# Fitting a helical minibinder to an RNA ligase family protein

The surface this binder covers is a stretch of strands and surrounding loops, where hydrophobic patches lie among acidic side chains. It belongs to a 2'-5' RNA ligase family protein from Bacillota, and the binder is an 88-residue minibinder with three helices.

Target sequence: MGTFDNETNQEVYKIKEKLKEQGISVDDAYEPHITFGIYTGVDEESLLRWVENVTKQHKKIQICFNHFGFFTDARLCFIAPSSNYDLLGLHSEIHEKYDSCCMDKGCLYSLEQNNWTPHMTIALVDQGQEESVLSILWKNFSPFTAELTRLKITSSDTSDDLGVFEL

Starting binder: HDDDDDDDDDRRKREKERKVLRSRARLLIFLLALRRRARDPADRRNIDDFFDKVAAKLERLAAETRDPELSAAALEILRRAFARRREQ

Modelled complex:
Amino acid sequence: MGTFDNETNQEVYKIKEKLKEQGISVDDAYEPHITFGIYTGVDEESLLRWVENVTKQHKKIQICFNHFGFFTDARLCFIAPSSNYDLLGLHSEIHEKYDSCCMDKGCLYSLEQNNWTPHMTIALVDQGQEESVLSILWKNFSPFTAELTRLKITSSDTSDDLGVFEL
Amino acid sequence: HDDDDDDDDDRRKREKERKVLRSRARLLIFLLALRRRARDPADRRNIDDFFDKVAAKLERLAAETRDPELSAAALEILRRAFARRREQ
Repeated sequence: MGTFDNETNQEVYKIKEKLKEQGISVDDAYEPHITFGIYTGVDEESLLRWVENVTKQHKKIQICFNHFGFFTDARLCFIAPSSNYDLLGLHSEIHEKYDSCCMDKGCLYSLEQNNWTPHMTIALVDQGQEESVLSILWKNFSPFTAELTRLKITSSDTSDDLGVFEL
Repeated sequence: HDDDDDDDDDRRKREKERKVLRSRARLLIFLLALRRRARDPADRRNIDDFFDKVAAKLERLAAETRDPELSAAALEILRRAFARRREQ
């Protein structure tokens, strides 16, 4: 997952607090992030070494979060960046190796179907909450610039950080 | 007698349990999104197998934790996740 500077995190926390005030379940499993992939059956040391090598060849990326949206099939709301070739390039390069180990088969994060939709998940949208979430985001979200500063590899089973790589 | 070492161990264990609960909840949401987009029945079955394994781990967390709020949260996550799967 890609993570951001502290100022970005504070902007995201402000929005999440407004949602929590209205009883909406926010995404608080991890710090604010963009997911690049979810891997299964890959050798951890090999994946860590690969991501470290890719990270060393890239710089911090300036990202403008300029809209919010909903994945209605997953019942999630998110904020999302403008078009960003550096971000898309980083994602593509990370997936040059081990893309076959992504269990999503191009539906979400892997390259197979060209479907990666960069986003930061903010909250769950339970049935009946759709209008409330929309109203809160409309009122409280304004476009802002963020800096992508790290790639992290985290175990979904243990929640442990397996590797943290600075850009 | 209450022991300061036991209290620190319990606090650390509960903090880890909360982190694991959140991570597994997020994984169930990911699997539900994949399941909705799966076109091949074999892929859907594989996704359901992974979902059931993650759900079983979350059920064990709910049963084994000494924190009643964490147990209630885990059971609620499970209830919502299975309900969402049934709607698909």

All structures and binding outcomes here come from computation, not measurement. Mutations are always in the binder, and each design is compared with the current lead, initially the starting binder.

## 1. R24N and R37I

Q: What happens when R24N and R37I replace two arginines on helix 1?

A: The design is predicted to bind worse, and the start remains the current lead. There, R24 forms a salt bridge with target D157, and R37 forms one with target D73 while resting against C107 and L108. The variant cannot be placed reliably, but neither replacement is charged, so losing those bridges is a plausible cause.

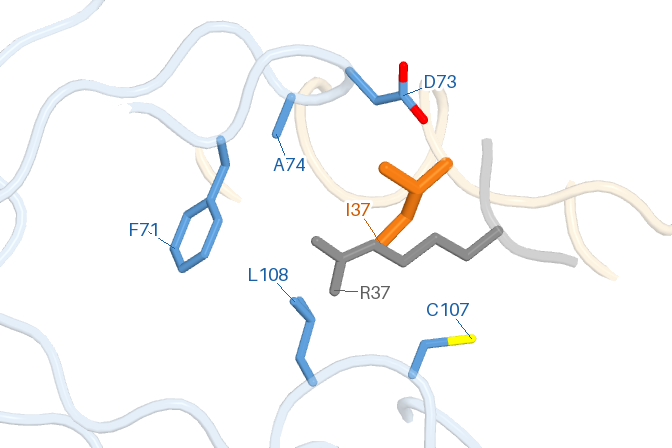
R37I near target D73, C107 and L108, with the old side chain in gray, the new one in orange and target residues in blue. The close-ups each come from a single predicted structure, whose polar contacts are dashed; the text goes by what most predictions agree on, which may be fewer bonds.

## 2. L27I, F50M and R80Y

Q: How does the binder fare with L27I on helix 1, F50M on helix 2 and R80Y on helix 3?

A: Computed binding goes down sharply, so all three are dropped. In the current lead, L27 grazes target S156, F50 leans on target M103, and R80 pairs with target D126. Tyrosine cannot supply that charge, though with no dependable model of the complex, the blame stays unassigned.

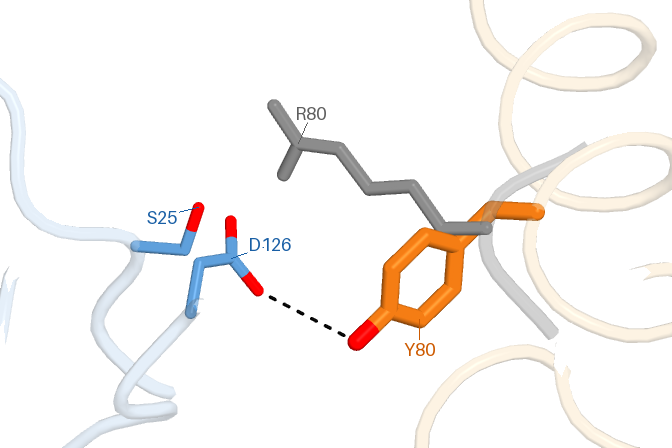
R80Y beside target S25 and D126.

## 3. I29Q and R80T

Q: What comes of pairing I29Q on helix 1 with R80T on helix 3?

A: This pair is predicted to bind worse and is set aside. I29 lies against target L76 and L124, a hydrophobic patch that glutamine may cover poorly, and threonine cannot keep R80's salt bridge to target D126. Both explanations are inferences, since the variant's position is uncertain.

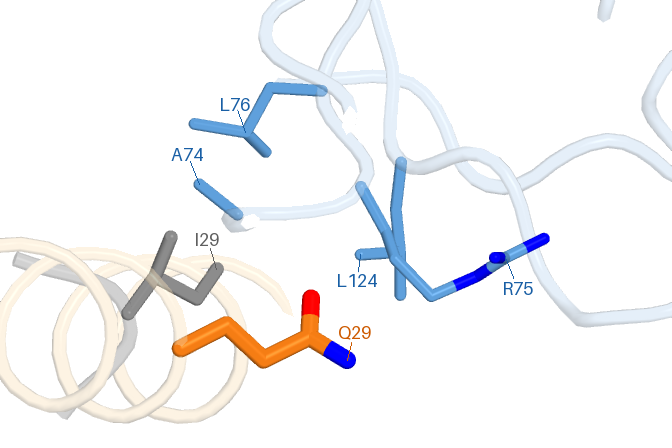
I29Q with target A74, R75, L76 and L124.

## 4. R22M, I29R and F30L

Q: How does helix 1 respond to R22M, I29R and F30L?

A: Computed binding goes up, making this the current lead. Like the isoleucine before it, R29 touches target L124, but it adds a salt bridge to D126 and hydrogen bonds to the backbone of R75 and V125. Arginine seems to suit a hydrophobic patch with a polar rim: its stem packs while its tip bonds.

M22 gives up a salt bridge to target D28, and L30 keeps only target Y109 from the phenylalanine's broad footprint. The whole binder also shifts, so no single mutation can take the credit.

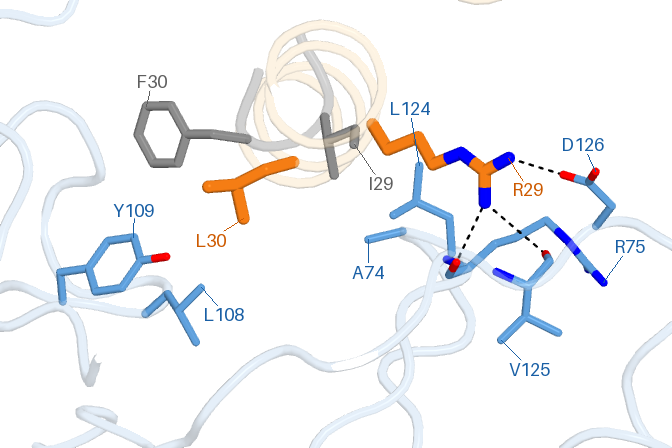
I29R and F30L among target R75, L108, Y109, L124, V125 and D126.

## 5. S23N, R26H, L34Q and N46L

Q: What is the effect of S23N, R26H and L34Q on helix 1, plus N46L on helix 2?

A: The result is predicted to bind worse, and the current lead stands. H26 hydrogen-bonds to target D27 and T121 but loses the arginine's salt bridge to D27. Q34 trades packing against target L108 for contact with C107 and a hydrogen bond to the D104 backbone. N23 and L46 settle against target Y30 and K105, respectively. Putting polar glutamine beside a hydrophobic patch may cost more than these contacts return.

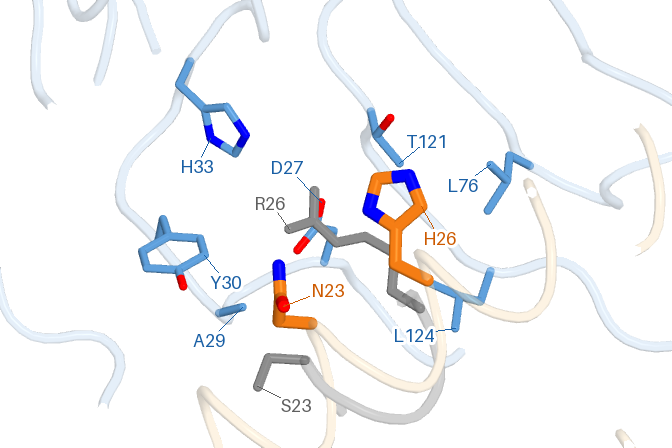
R26H and S23N near target D27, Y30, L76 and T121.

## 6. V20I, R26V, L34M and F50Q

Q: Where do V20I, R26V and L34M on helix 1, with F50Q on helix 2, leave the binder?

A: It is predicted to bind better, and all four mutations carry forward. Flexible M34 keeps the leucine's contacts with target D104 and L108 and also reaches M103 and C107, perhaps filling that patch more fully. V26 still rests on target D27 and L124, without the salt bridge. Q50 retains only target M103 from the phenylalanine's contacts, and I20 just brushes target S159. Elsewhere, binder L30 moves from target Y109 to L76 and L108.

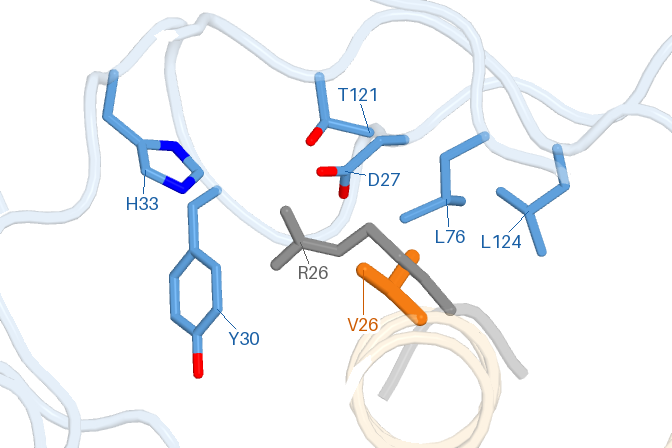
R26V facing target D27, L76, T121 and L124.

## 7. V54R and R84M

Q: What do V54R on helix 2 and R84M on helix 3 do?

A: Computed binding goes up, and this becomes the current lead. R84 hydrogen-bonded to the backbone of target D73 and lay against R75. M84 loses the bond but packs against both A74 and R75, and it avoids placing a positive charge beside the target's arginine. R54 skims target T40, M103 and S156, where valine had no lasting contact. Binder K19 also gains a hydrogen bond to the target S159 backbone, so the benefit may be shared.

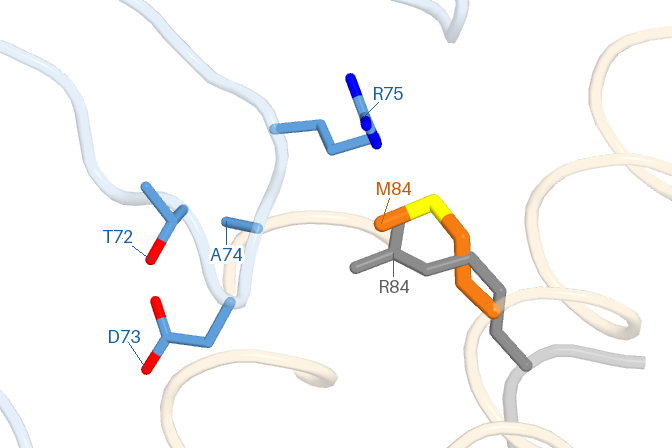
R84M alongside target D73, A74 and R75.

## 8. V26R and M84R

Q: What if V26R and M84R restore the original arginines on helices 1 and 3?

A: Computed binding goes down, so V26 and M84 stay. R26 regains its salt bridge to target D27 and hydrogen-bonds to H33, while R84 swaps packing on target A74 for its old bond to the D73 backbone. Meanwhile, binder K57 loses its bridge to target D157, and binder K19 its bond to S159. New polar contacts in one place may come at the expense of fit in another.

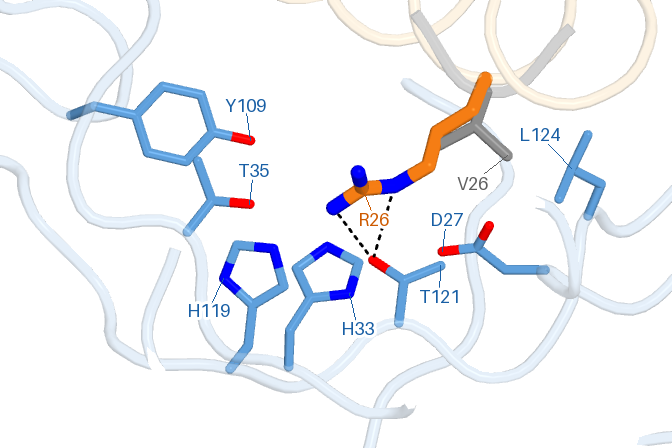
V26R near target D27, H33 and T121.

## 9. R29K and R54H

Q: How do R29K on helix 1 and R54H on helix 2 compare with the arginines?

A: The design is predicted to bind far worse and is discarded. K29 still covers target A74, L76 and L124, but the salt bridge to D126 and the backbone bonds to A74 and R75 disappear. This suggests that arginine's broad, hydrogen-bonding tip matters beyond its charge. H54, which only brushes target S156 and no longer reaches T40 or M103, may contribute too.

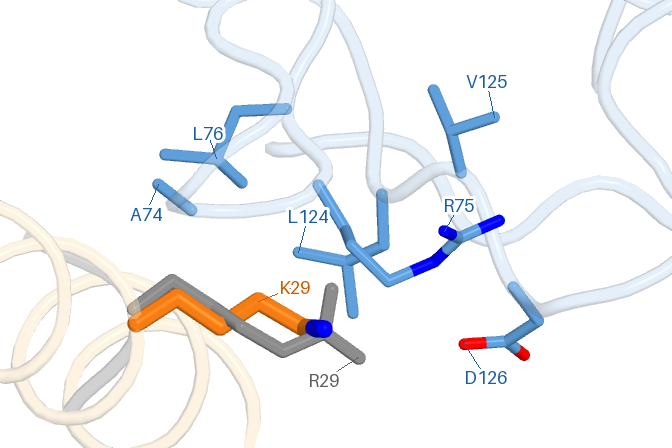
R29K with target A74, R75, L76, L124 and D126.

## 10. M22V, L31I and R80K

Q: What follows from M22V and L31I on helix 1, with R80K on helix 3?

A: Together they are predicted to bind better, giving a new current lead. V22 keeps the methionine's contact with target A29 and adds D27, so a compact side chain may sit well against this loop. I31 preserves packing on target M103, and K80 preserves the salt bridge to target D126. Binder K16 and K19 actually lose contacts, so the gain is only partly explained.

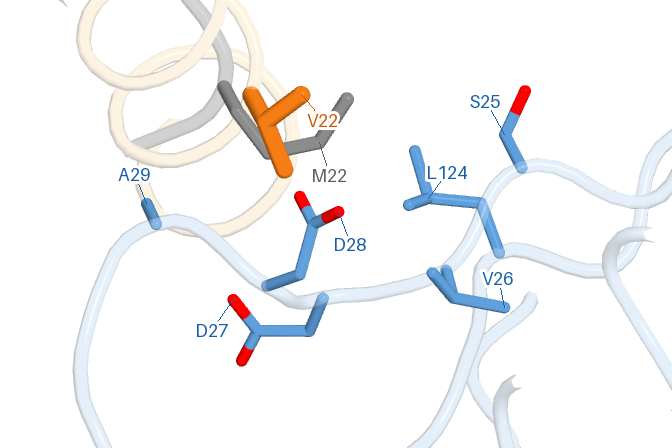
M22V against target D27, D28 and A29.

## 11. V26A, R37M, D43H and K57D

Q: What happens with V26A and R37M on helix 1, and D43H and K57D on helix 2?

A: Computed binding goes down steeply, and none is kept. No trustworthy pose emerges, but the current lead shows what is at risk. Alanine offers less than V26 to target D27, L76 and L124. Methionine cannot keep R37's bridge to target D73, and histidine removes the negative charge beside target K105. K57D turns a salt bridge with target D157 into a likely repulsion.

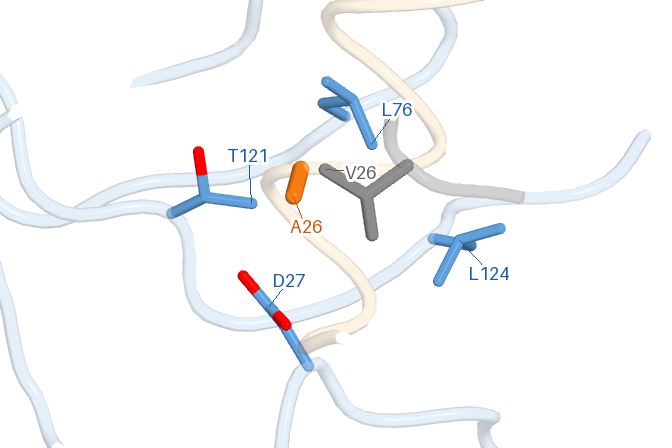
V26A, laid onto the earlier design's pose, near target D27, L76 and L124.

## 12. S23N, K53D and A81S

Q: What about S23N, K53D and A81S, one on each helix?

A: Computed binding stays about level, and the current lead is retained. N23 keeps the serine's hydrogen bond and packing with target Y30 and adds a bond to the S156 backbone, to no evident benefit. Binder positions 53 and 81 have no persistent target contact before or after, which may explain their tolerance.

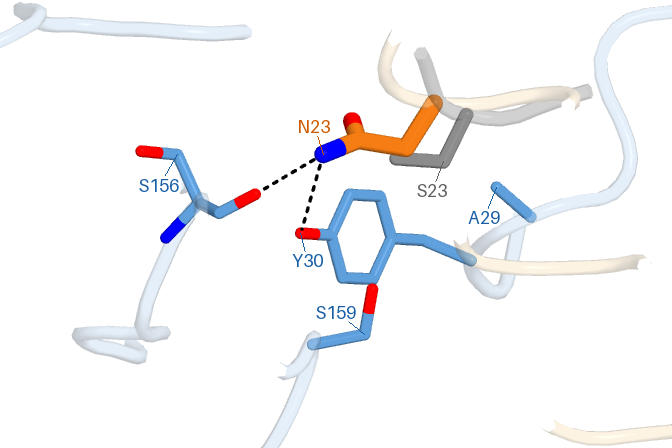
S23N near target Y30, S156 and S159.

## 13. A25E, R29L, Q50E and M84F

Q: How do A25E and R29L on helix 1, Q50E on helix 2 and M84F on helix 3 play out?

A: This design is predicted to bind much worse and goes no further. Its placement is unresolved, but leucine can make neither R29's bridge to target D126 nor its bond to the R75 backbone. The glutamates bring charge to positions near target L124 (binder 25) and T40 and M103 (binder 50). Rigid phenylalanine may also fit target A74 and R75 less easily than methionine does.

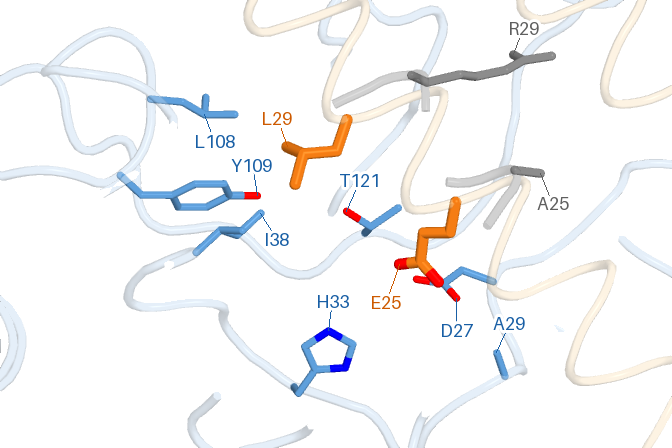
R29L and A25E, laid onto the earlier design's pose, with target D27, H33, L108 and Y109.

## 14. V22L, A38Y and Q88Y

Q: What results from V22L on helix 1 and the loop mutations A38Y and Q88Y?

A: Computed binding goes down by a wide margin, leaving the current lead in place. V22 nestles against target D27 and A29, while A38 and Q88 only graze target C107 and D73, respectively. The tyrosines might crowd those edges. Bulk at position 22 is a weaker explanation, since methionine was accommodated there, and without a credible pose the cause remains open.

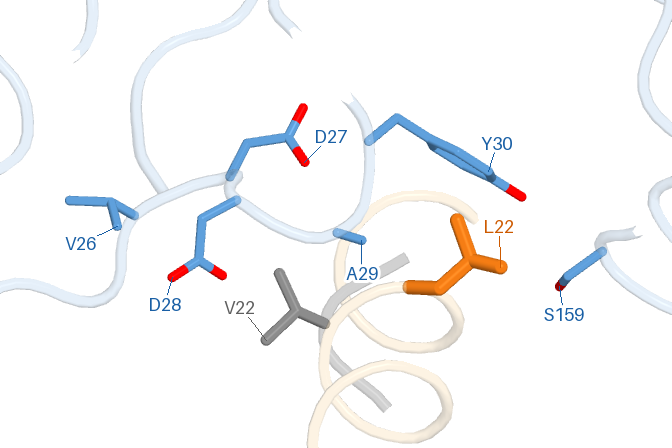
V22L, laid onto the earlier design's pose, beside target D27, D28 and A29.

## 15. S23N, R36L and R45A

Q: What do S23N and R36L on helix 1 do alongside R45A on helix 2?

A: The variant is predicted to bind about as well as the current lead and does not replace it. N23 stays against target Y30 but loses the serine's hydrogen bond. L36 has only glancing contact with target D73, where arginine packed, and binder position 45 makes no regular contact either way. These positions appear fairly forgiving.

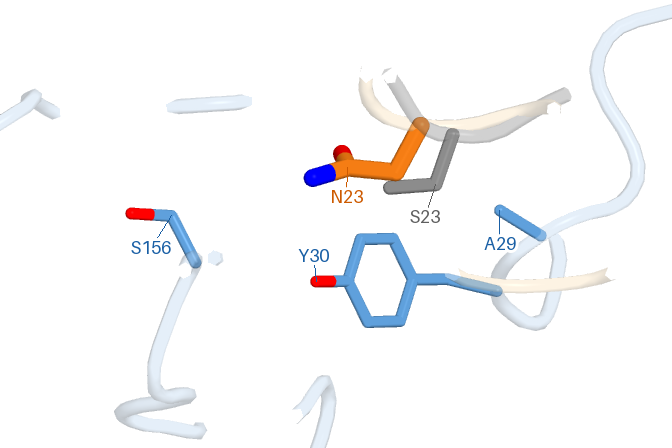
S23N next to target A29, Y30 and S156.

## What this target wants

The best overall is design 10, which is predicted to bind far better than the start and has a confidently modelled interface. It carries V20I, R22V, R26V, I29R, F30L, L31I, L34M, F50Q, V54R, R80K and R84M.

Final binder: HDDDDDDDDDRRKREKERKILVSRAVLLRLILAMRRRARDPADRRNIDDQFDKRAAKLERLAAETRDPELSAAALEILRKAFAMRREQ

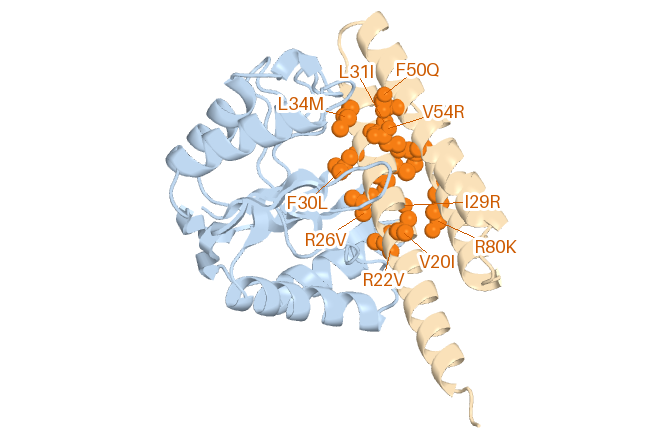
The final complex, with the target in pale blue, the binder in pale orange and side chains that differ from the start as orange spheres.

Every design changes several residues at once, so preferences at single positions are inferred. The predictions favor a hydrophobic face on binder helix 1: compact valines at 22 and 26 against the target's D27 loop, L30 on target L76 and L108, and I31 and M34 around target M103. At binder position 29 they favor arginine, which covers target L76 and L124 while bonding to D126 and the R75 backbone.

Around that face, they favor positive charges that meet target aspartates: R37 for D73, K57 for D157 and lysine or arginine at 80 for D126, with R24 holding the D157 backbone. Neutral Q50 by target M103, R54 by S156 and flexible M84 on A74 and R75 complete the interface.

The predictions argue against replacing R29, even with lysine, removing those outer charges, putting acidic residues at 25, 50 or 57, or adding bulky aromatics at 38, 84 and 88. Restoring arginines at 26 and 84 is also disfavored, despite the polar contacts they make.